Substitutions in a minibinder against an Advenella esterase

The target is an esterase from Advenella, possibly a single domain of it: MTDQTLPEHYRPLNRFSSFSDLTGPFYEKVVDGRHIGIGIRVEESHLNKVGVAHGGLIMTVADNAFGDAILNANEEPVSFVTMSLTCEFMSAVHAGDWLEATVDIQRKGKRVVFANCDLRVGDKKVAFATALFSMINTTKA

The starting binder is: SMELVVEVIKTANPIALIMIAIADIQENGGGEDDRKEERELKVYLFEQIAKLRELLAEYEEELGQ

This is the structural model for those sequences.
Amino acid sequence: MTDQTLPEHYRPLNRFSSFSDLTGPFYEKVVDGRHIGIGIRVEESHLNKVGVAHGGLIMTVADNAFGDAILNANEEPVSFVTMSLTCEFMSAVHAGDWLEATVDIQRKGKRVVFANCDLRVGDKKVAFATALFSMINTTKA
Amino acid sequence: SMELVVEVIKTANPIALIMIAIADIQENGGGEDDRKEERELKVYLFEQIAKLRELLAEYEEELGQ
């Protein structure tokens, strides 16, 4: 079976996580050294009982994209956790689709980070998310 | 338009979360770093409220109100 090739500028996400291994594989988009977002090929294992991508999978893609964006927006390693993530599902996502997420960090504070994420299949925005993250164990003096 | 609705939601959703963050700092925070973050969050909150007001006015105009 000839599978679909990765879109241009995508490469495997070089970040280990047990949950990401269970739900992935995930890919990161990098253009001129800048981390743009993440992507995933939607597979049969990602579908709900209706036969479209599970809402939880879509939110996982968004959460991974937020994490990637926050890590790359900081000069030093940082730790953080999701405090809130709200996703609006606009269109169905099907097996075989390349789902990609791009993040816009709205405000990066010392204690909290606010960001938005657009999720697309091709030119179509299929979902978007808003989120709040709490910084944990920032480098101590 | 759907694009305007998306922008409304992206602006409105964080407002409640900003309010929660401020309240948490006021009740449980202390020290200079927390007071600085509280002041910055208040500025961010008022900016989002002002932006939301403008977006809602645009939406009302689109509906013919």

All structures and effects described here come from computation, and none from experiment.

We begin with K10L, in the binder's first helix, and it underperforms the starting design in silico. The lysine lies against the target's N116 and F128 and forms a salt bridge with D118, although it also sits near the like charge of K125. With leucine, the binder cannot be placed reliably. Leucine keeps hydrocarbon but has no charge, so the salt bridge probably matters more than the nearby repulsion.

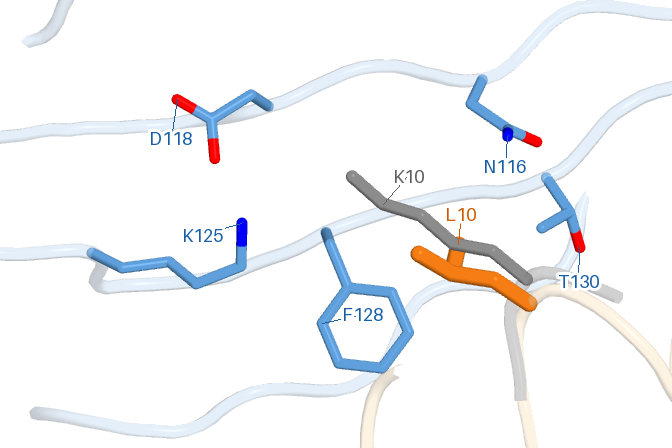
K10L near the target's N116, D118, K125 and F128, with the old side chain in gray, the new one in orange and target residues in blue. The close-ups each come from a single predicted structure, whose polar contacts are dashed; the text counts only contacts that most of the models share.

The mutant with I9W and L17Y underperforms by a wide margin. In the first helix of the starting design, I9 rests on the target's F128, and L17 on its S84 and L132. The mutant has no dependable docked structure. Large rings may be hard to fit between a helix and the target's strands, but either substitution could be responsible.

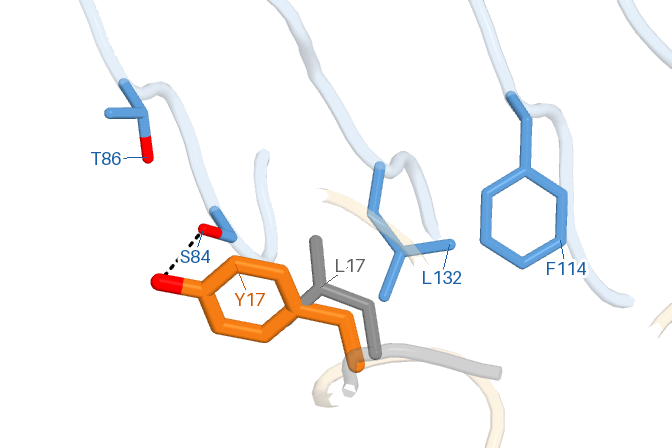
L17Y beside the target's S84, T86, F114 and L132.

Next come L17V and I18V, which together underperform. Both shorten a side chain facing the target, where the binder's L17 reaches S84 and L132 and its I18 reaches F114. Again the placement is uncertain. Valine may fall short of those partners, and it is also a weaker helix former than leucine.

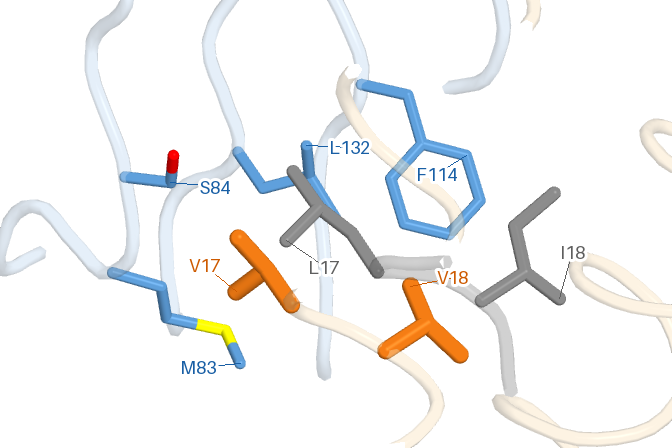
L17V and I18V with the target's M83, S84, F114 and L132.

Combining M2W with V6L also underperforms the starting design. Near the beginning of the first helix, M2 touches the target's loop residue M90 and V6 touches its F128. Both replacements are hydrophobic and larger, and the model settles on no clear complex. Extra bulk may fit poorly here, though we cannot say at which position.

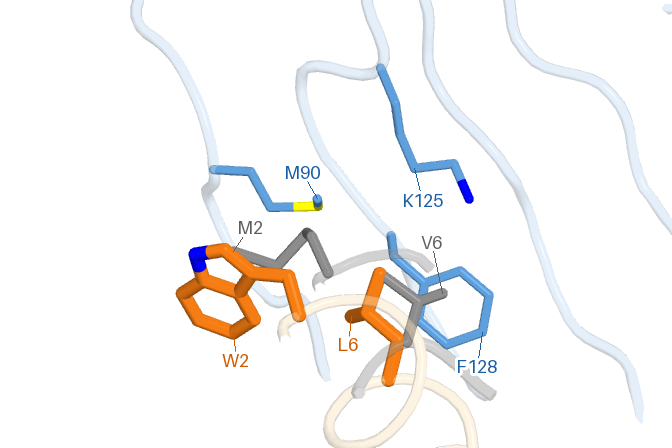
M2W and V6L near the target's M90, K125 and F128.

D24S with E40Q underperforms in silico. The binder's D24, in the first helix, pairs with the target's R111, and its E40, in the second, pairs with R107. Serine keeps no lasting contact, and glutamine only grazes R107. The binder's P14 gains contact with the target's F114, but D33 loses its salt bridge to the target's K110, and E37 loses its links to R107 and the V112 backbone. This positively charged stretch of the target appears to need acidic partners. The starting design remains the running best.

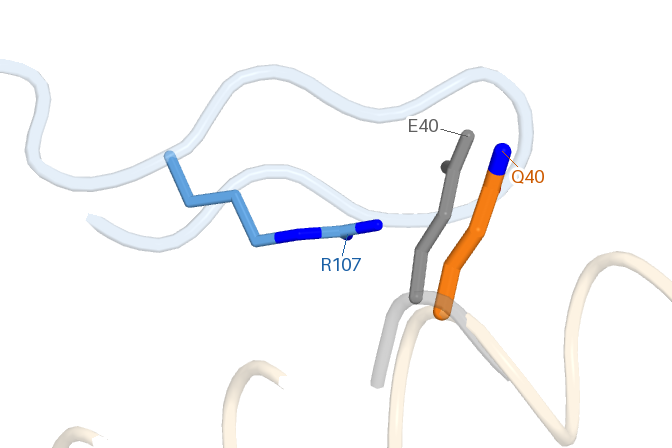
E40Q next to the target's R107.

The mutant carrying L17N and Y44W outperforms the starting design. Asparagine 17 keeps leucine's contact with the target's L132, adds F114, and hydrogen bonds to S84, which leucine cannot do with its side chain. In the second helix, tryptophan 44 covers the target's R107 and F114 as tyrosine did, and extends to Q106. The binder's I9 also picks up the target's E88, and A21 picks up V112. A polar partner for a serine and a broader ring are both plausible gains, and we cannot divide the credit. Both substitutions are carried forward in the running best.

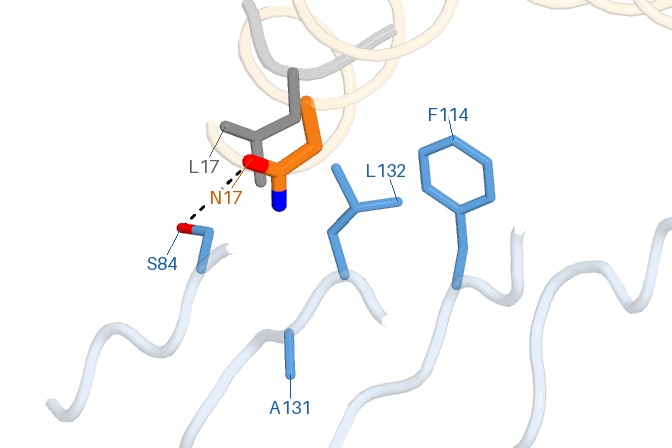
L17N among the target's S84, F114, A131 and L132.

On that background, K10M with A21L underperforms heavily. Methionine 10 still meets the target's N116 and F128 and adds T130, but the salt bridge to D118 is gone. Leucine 21, further along the first helix, touches the target's M83 as well as V112. The binder shifts, and D24, I25 and D33 lose their hold on the target's R111 and K110. The missing charge could explain this, as could a large side chain wedged into alanine's space.

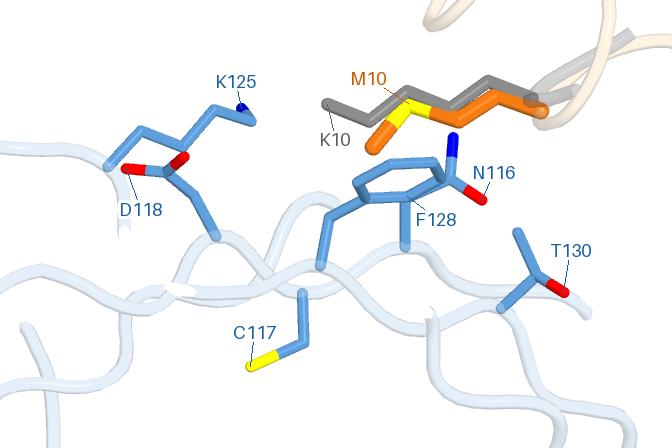
K10M with the target's N116, D118, K125, F128 and T130.

I25A together with L41R underperforms the running best by a long way. The binder's I25 leans on the target's R111, while L41, in the second helix, lies against R107 and F114. No trustworthy complex emerges for the mutant. Alanine removes most of one nonpolar side chain, and arginine brings positive charge to an already positive patch, so either could do the damage.

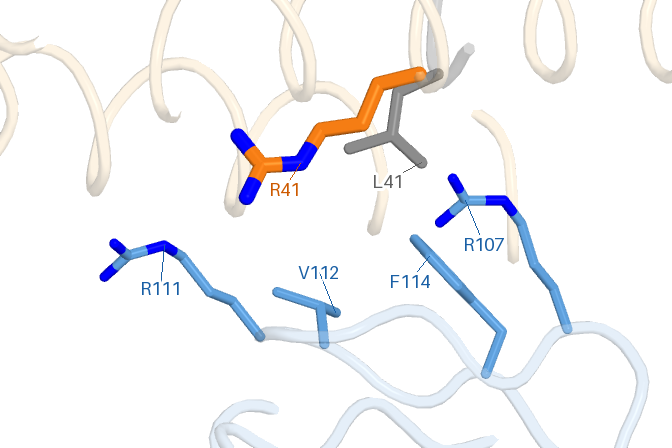
L41R near the target's R107, R111, V112 and F114.

With I9D and E40Y, the mutant underperforms sharply. In the running best, I9 touches the target's E88 and F128, and E40 forms a salt bridge with its R107. The mutant's position on the target is unresolved. Aspartate would put a negative charge beside a glutamate and an aromatic ring, while tyrosine removes the charge that complemented the arginine. Both look unfavorable, and neither is tested alone.

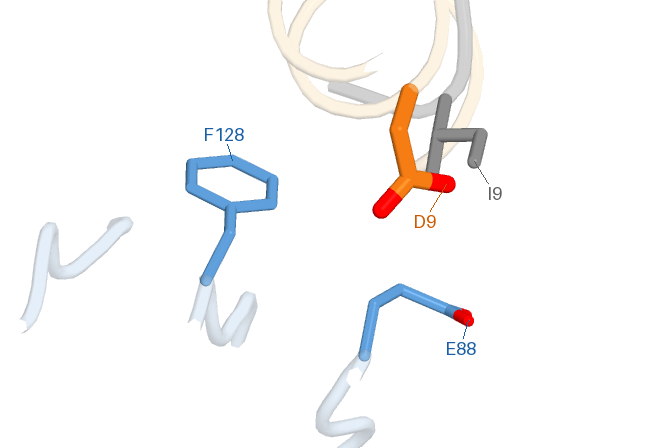
I9D beside the target's E88 and F128.

The single substitution I25Y underperforms. Tyrosine touches the target's R111 just as isoleucine does, and the losses appear in the other helix. There the binder's E37 gives up its contact with R111 and its hydrogen bonds to the backbone of R111 and V112. The larger ring may disturb how this loop sits against the binder. A substitution can keep its own contact and still cost a neighbor's.

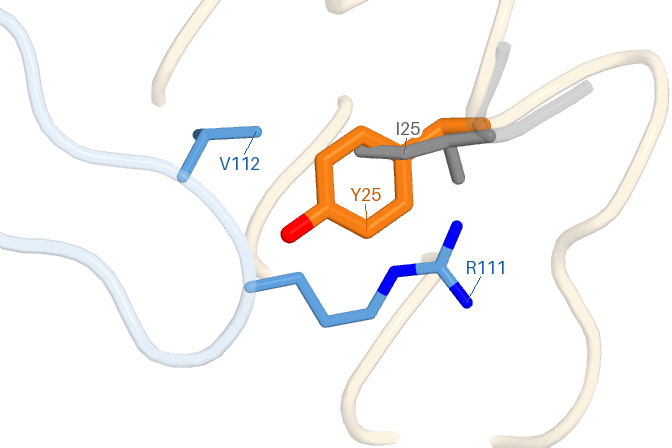
I25Y with the target's R111 and V112.

L41I paired with W44Q underperforms severely. Isoleucine 41 retains leucine's partners, the target's R107 and F114. Glutamine 44 keeps F114 but loses Q106 and R107. Elsewhere, the binder's A21 gains F114 and its K10 slips off N116. The contacts point toward the loss of the broad tryptophan ring, although isoleucine's different branching may contribute too.

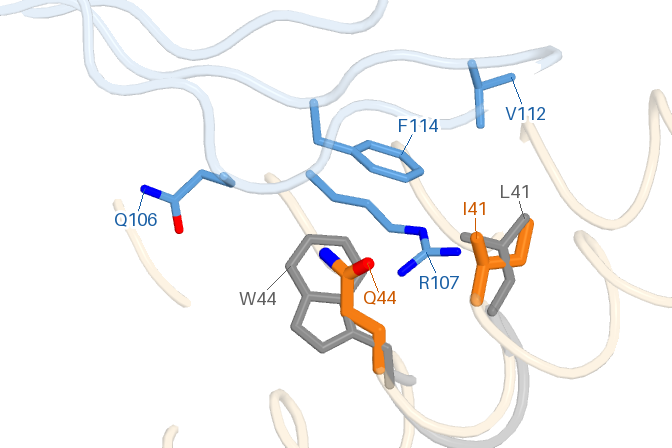
L41I and W44Q facing the target's Q106, R107, V112 and F114.

A mutant with N13K and E37P underperforms greatly in silico. The binder's N13 hydrogen bonds to the target's T130. Its E37 forms a salt bridge with R107, touches G109 and R111, and hydrogen bonds to the backbone of K110, R111 and V112. The mutant yields no convincing arrangement. Proline cannot make those polar interactions and tends to disrupt a helix, so it is a likely culprit, but the long, charged lysine may also fit badly.

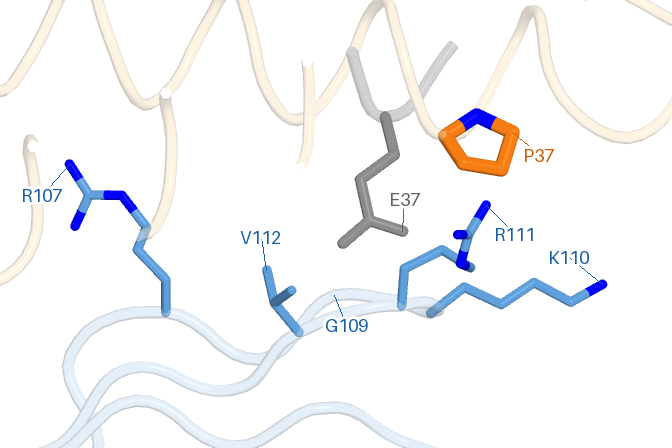
E37P by the target's R107, G109, K110, R111 and V112.

I20L combined with F46P outperforms the running best. In the first helix, isoleucine 20 touches the target's L132, and leucine keeps that contact while reaching M83, a suitable nonpolar partner. Position 46, in the second helix, has no consistent target contact as either phenylalanine or proline. The leucine offers the visible explanation, but the contacts say nothing about the proline's effect. Both pass into the new running best.

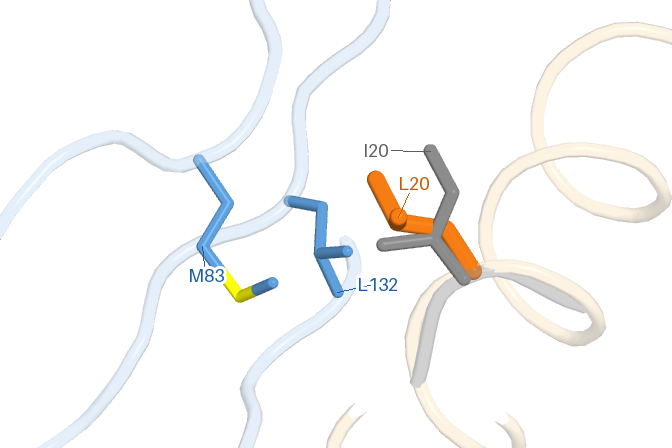
I20L against the target's M83 and L132.

Then N17D with A21I underperforms by a large margin. Aspartate 17 stays against the target's F114 and L132 but loses the hydrogen bond to S84, leaving a charge in largely nonpolar surroundings. Isoleucine 21 extends from the target's V112 to M83 and L132, while the binder's L20 loses both of those partners and D24 loses M83. As with leucine at 21, the added bulk may displace neighbors, though each enlargement came with another substitution.

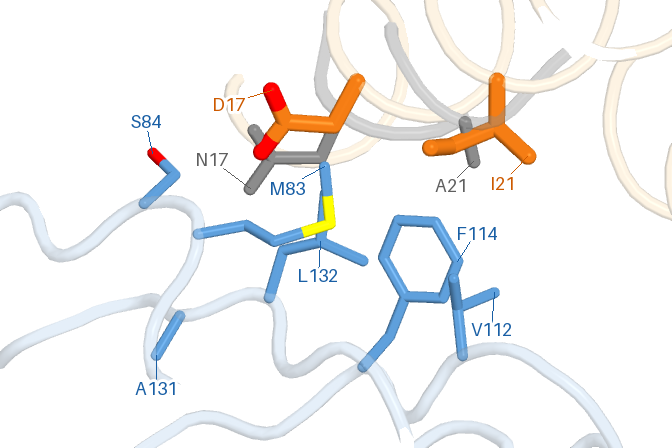
N17D and A21I among the target's M83, S84, V112, F114 and L132.

P14L on its own outperforms the running best in silico. Proline, midway along the first helix, only brushes the target's Q106, F114 and T130, whereas leucine sits firmly against Q106 and F114. The binder's V6 gains the target's M90, and A21 gains F114 and L132, although N13 loses its hydrogen bond to T130. Leucine probably fills this space better and may make the helix more regular. The substitution is carried forward.

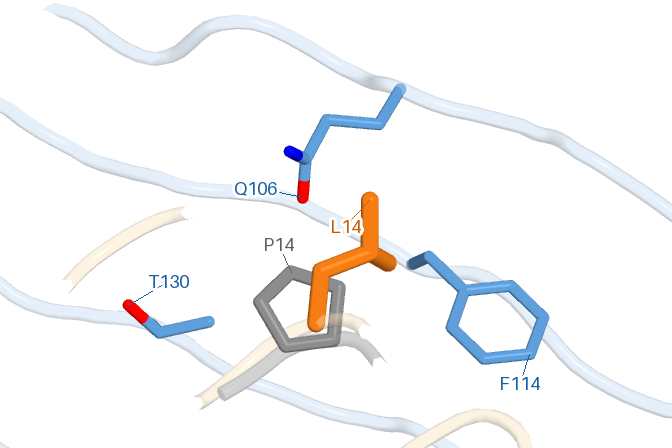
P14L with the target's Q106, F114 and T130.

K10F plus N17A markedly underperforms that running best. Phenylalanine 10 keeps the target's N116 and F128 but cannot pair with D118. Alanine 17 keeps F114 and L132 but cannot hydrogen bond to S84. The binder's N13 and E37 gain contact with the target's T86 and V112, respectively, while L14 loses Q106. Nonpolar contact does not seem to replace these polar interactions, though their separate costs are unknown.

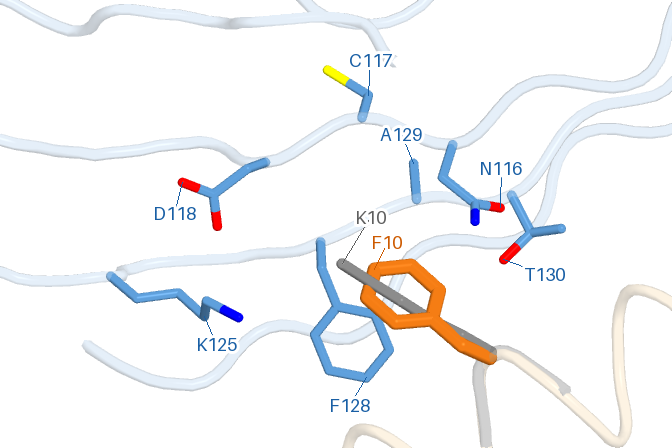
K10F near the target's N116, D118, K125, F128 and T130.

The best design overall carries P14L, L17N, I20L, Y44W and F46P. It far outperforms the starting design in silico, and its interface is predicted with confidence. Its sequence is: SMELVVEVIKTANLIANIMLAIADIQENGGGEDDRKEERELKVWLPEQIAKLRELLAEYEEELGQ

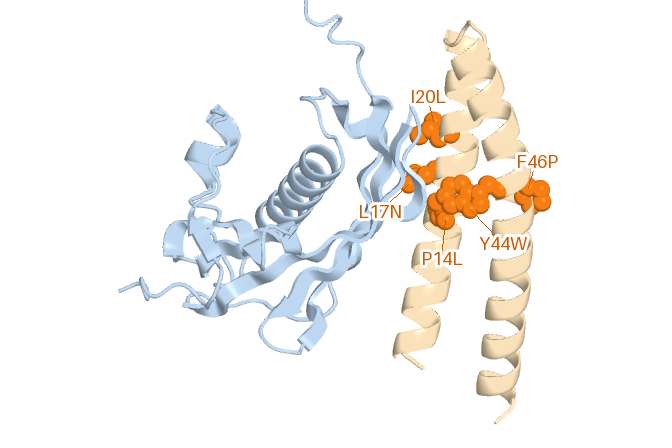
The final complex, with the target in pale blue, the binder in pale orange and the side chains that differ from the start as orange spheres.

So what does this target want from a binder? The predictions favor nonpolar cover over its strands, centered on F114, which the binder surrounds with L14, I18, A21, L41 and W44. They favor leucine at 14, leucine at 20 beside the target's M83 and L132, and a broad aromatic ring at 44 across Q106 and R107. Toward the target's M90 and F128, the binder's M2, V6 and I9 are best left at their original size and character.

The predictions also favor well-placed polar groups: lysine at 10 for the target's D118, asparagine at 17 for its S84, and acids at 24, 33, 34, 37 and 40 for its R107, K110 and R111, with the binder's E37 also holding the loop backbone. They argue against removing those charges, putting an acid at 9 or 17 or an arginine at 41, enlarging A21, or replacing I25 with a much smaller or larger residue. Most of these preferences come from paired substitutions, and the firmest are those tested singly, at binder positions 10, 14 and 25.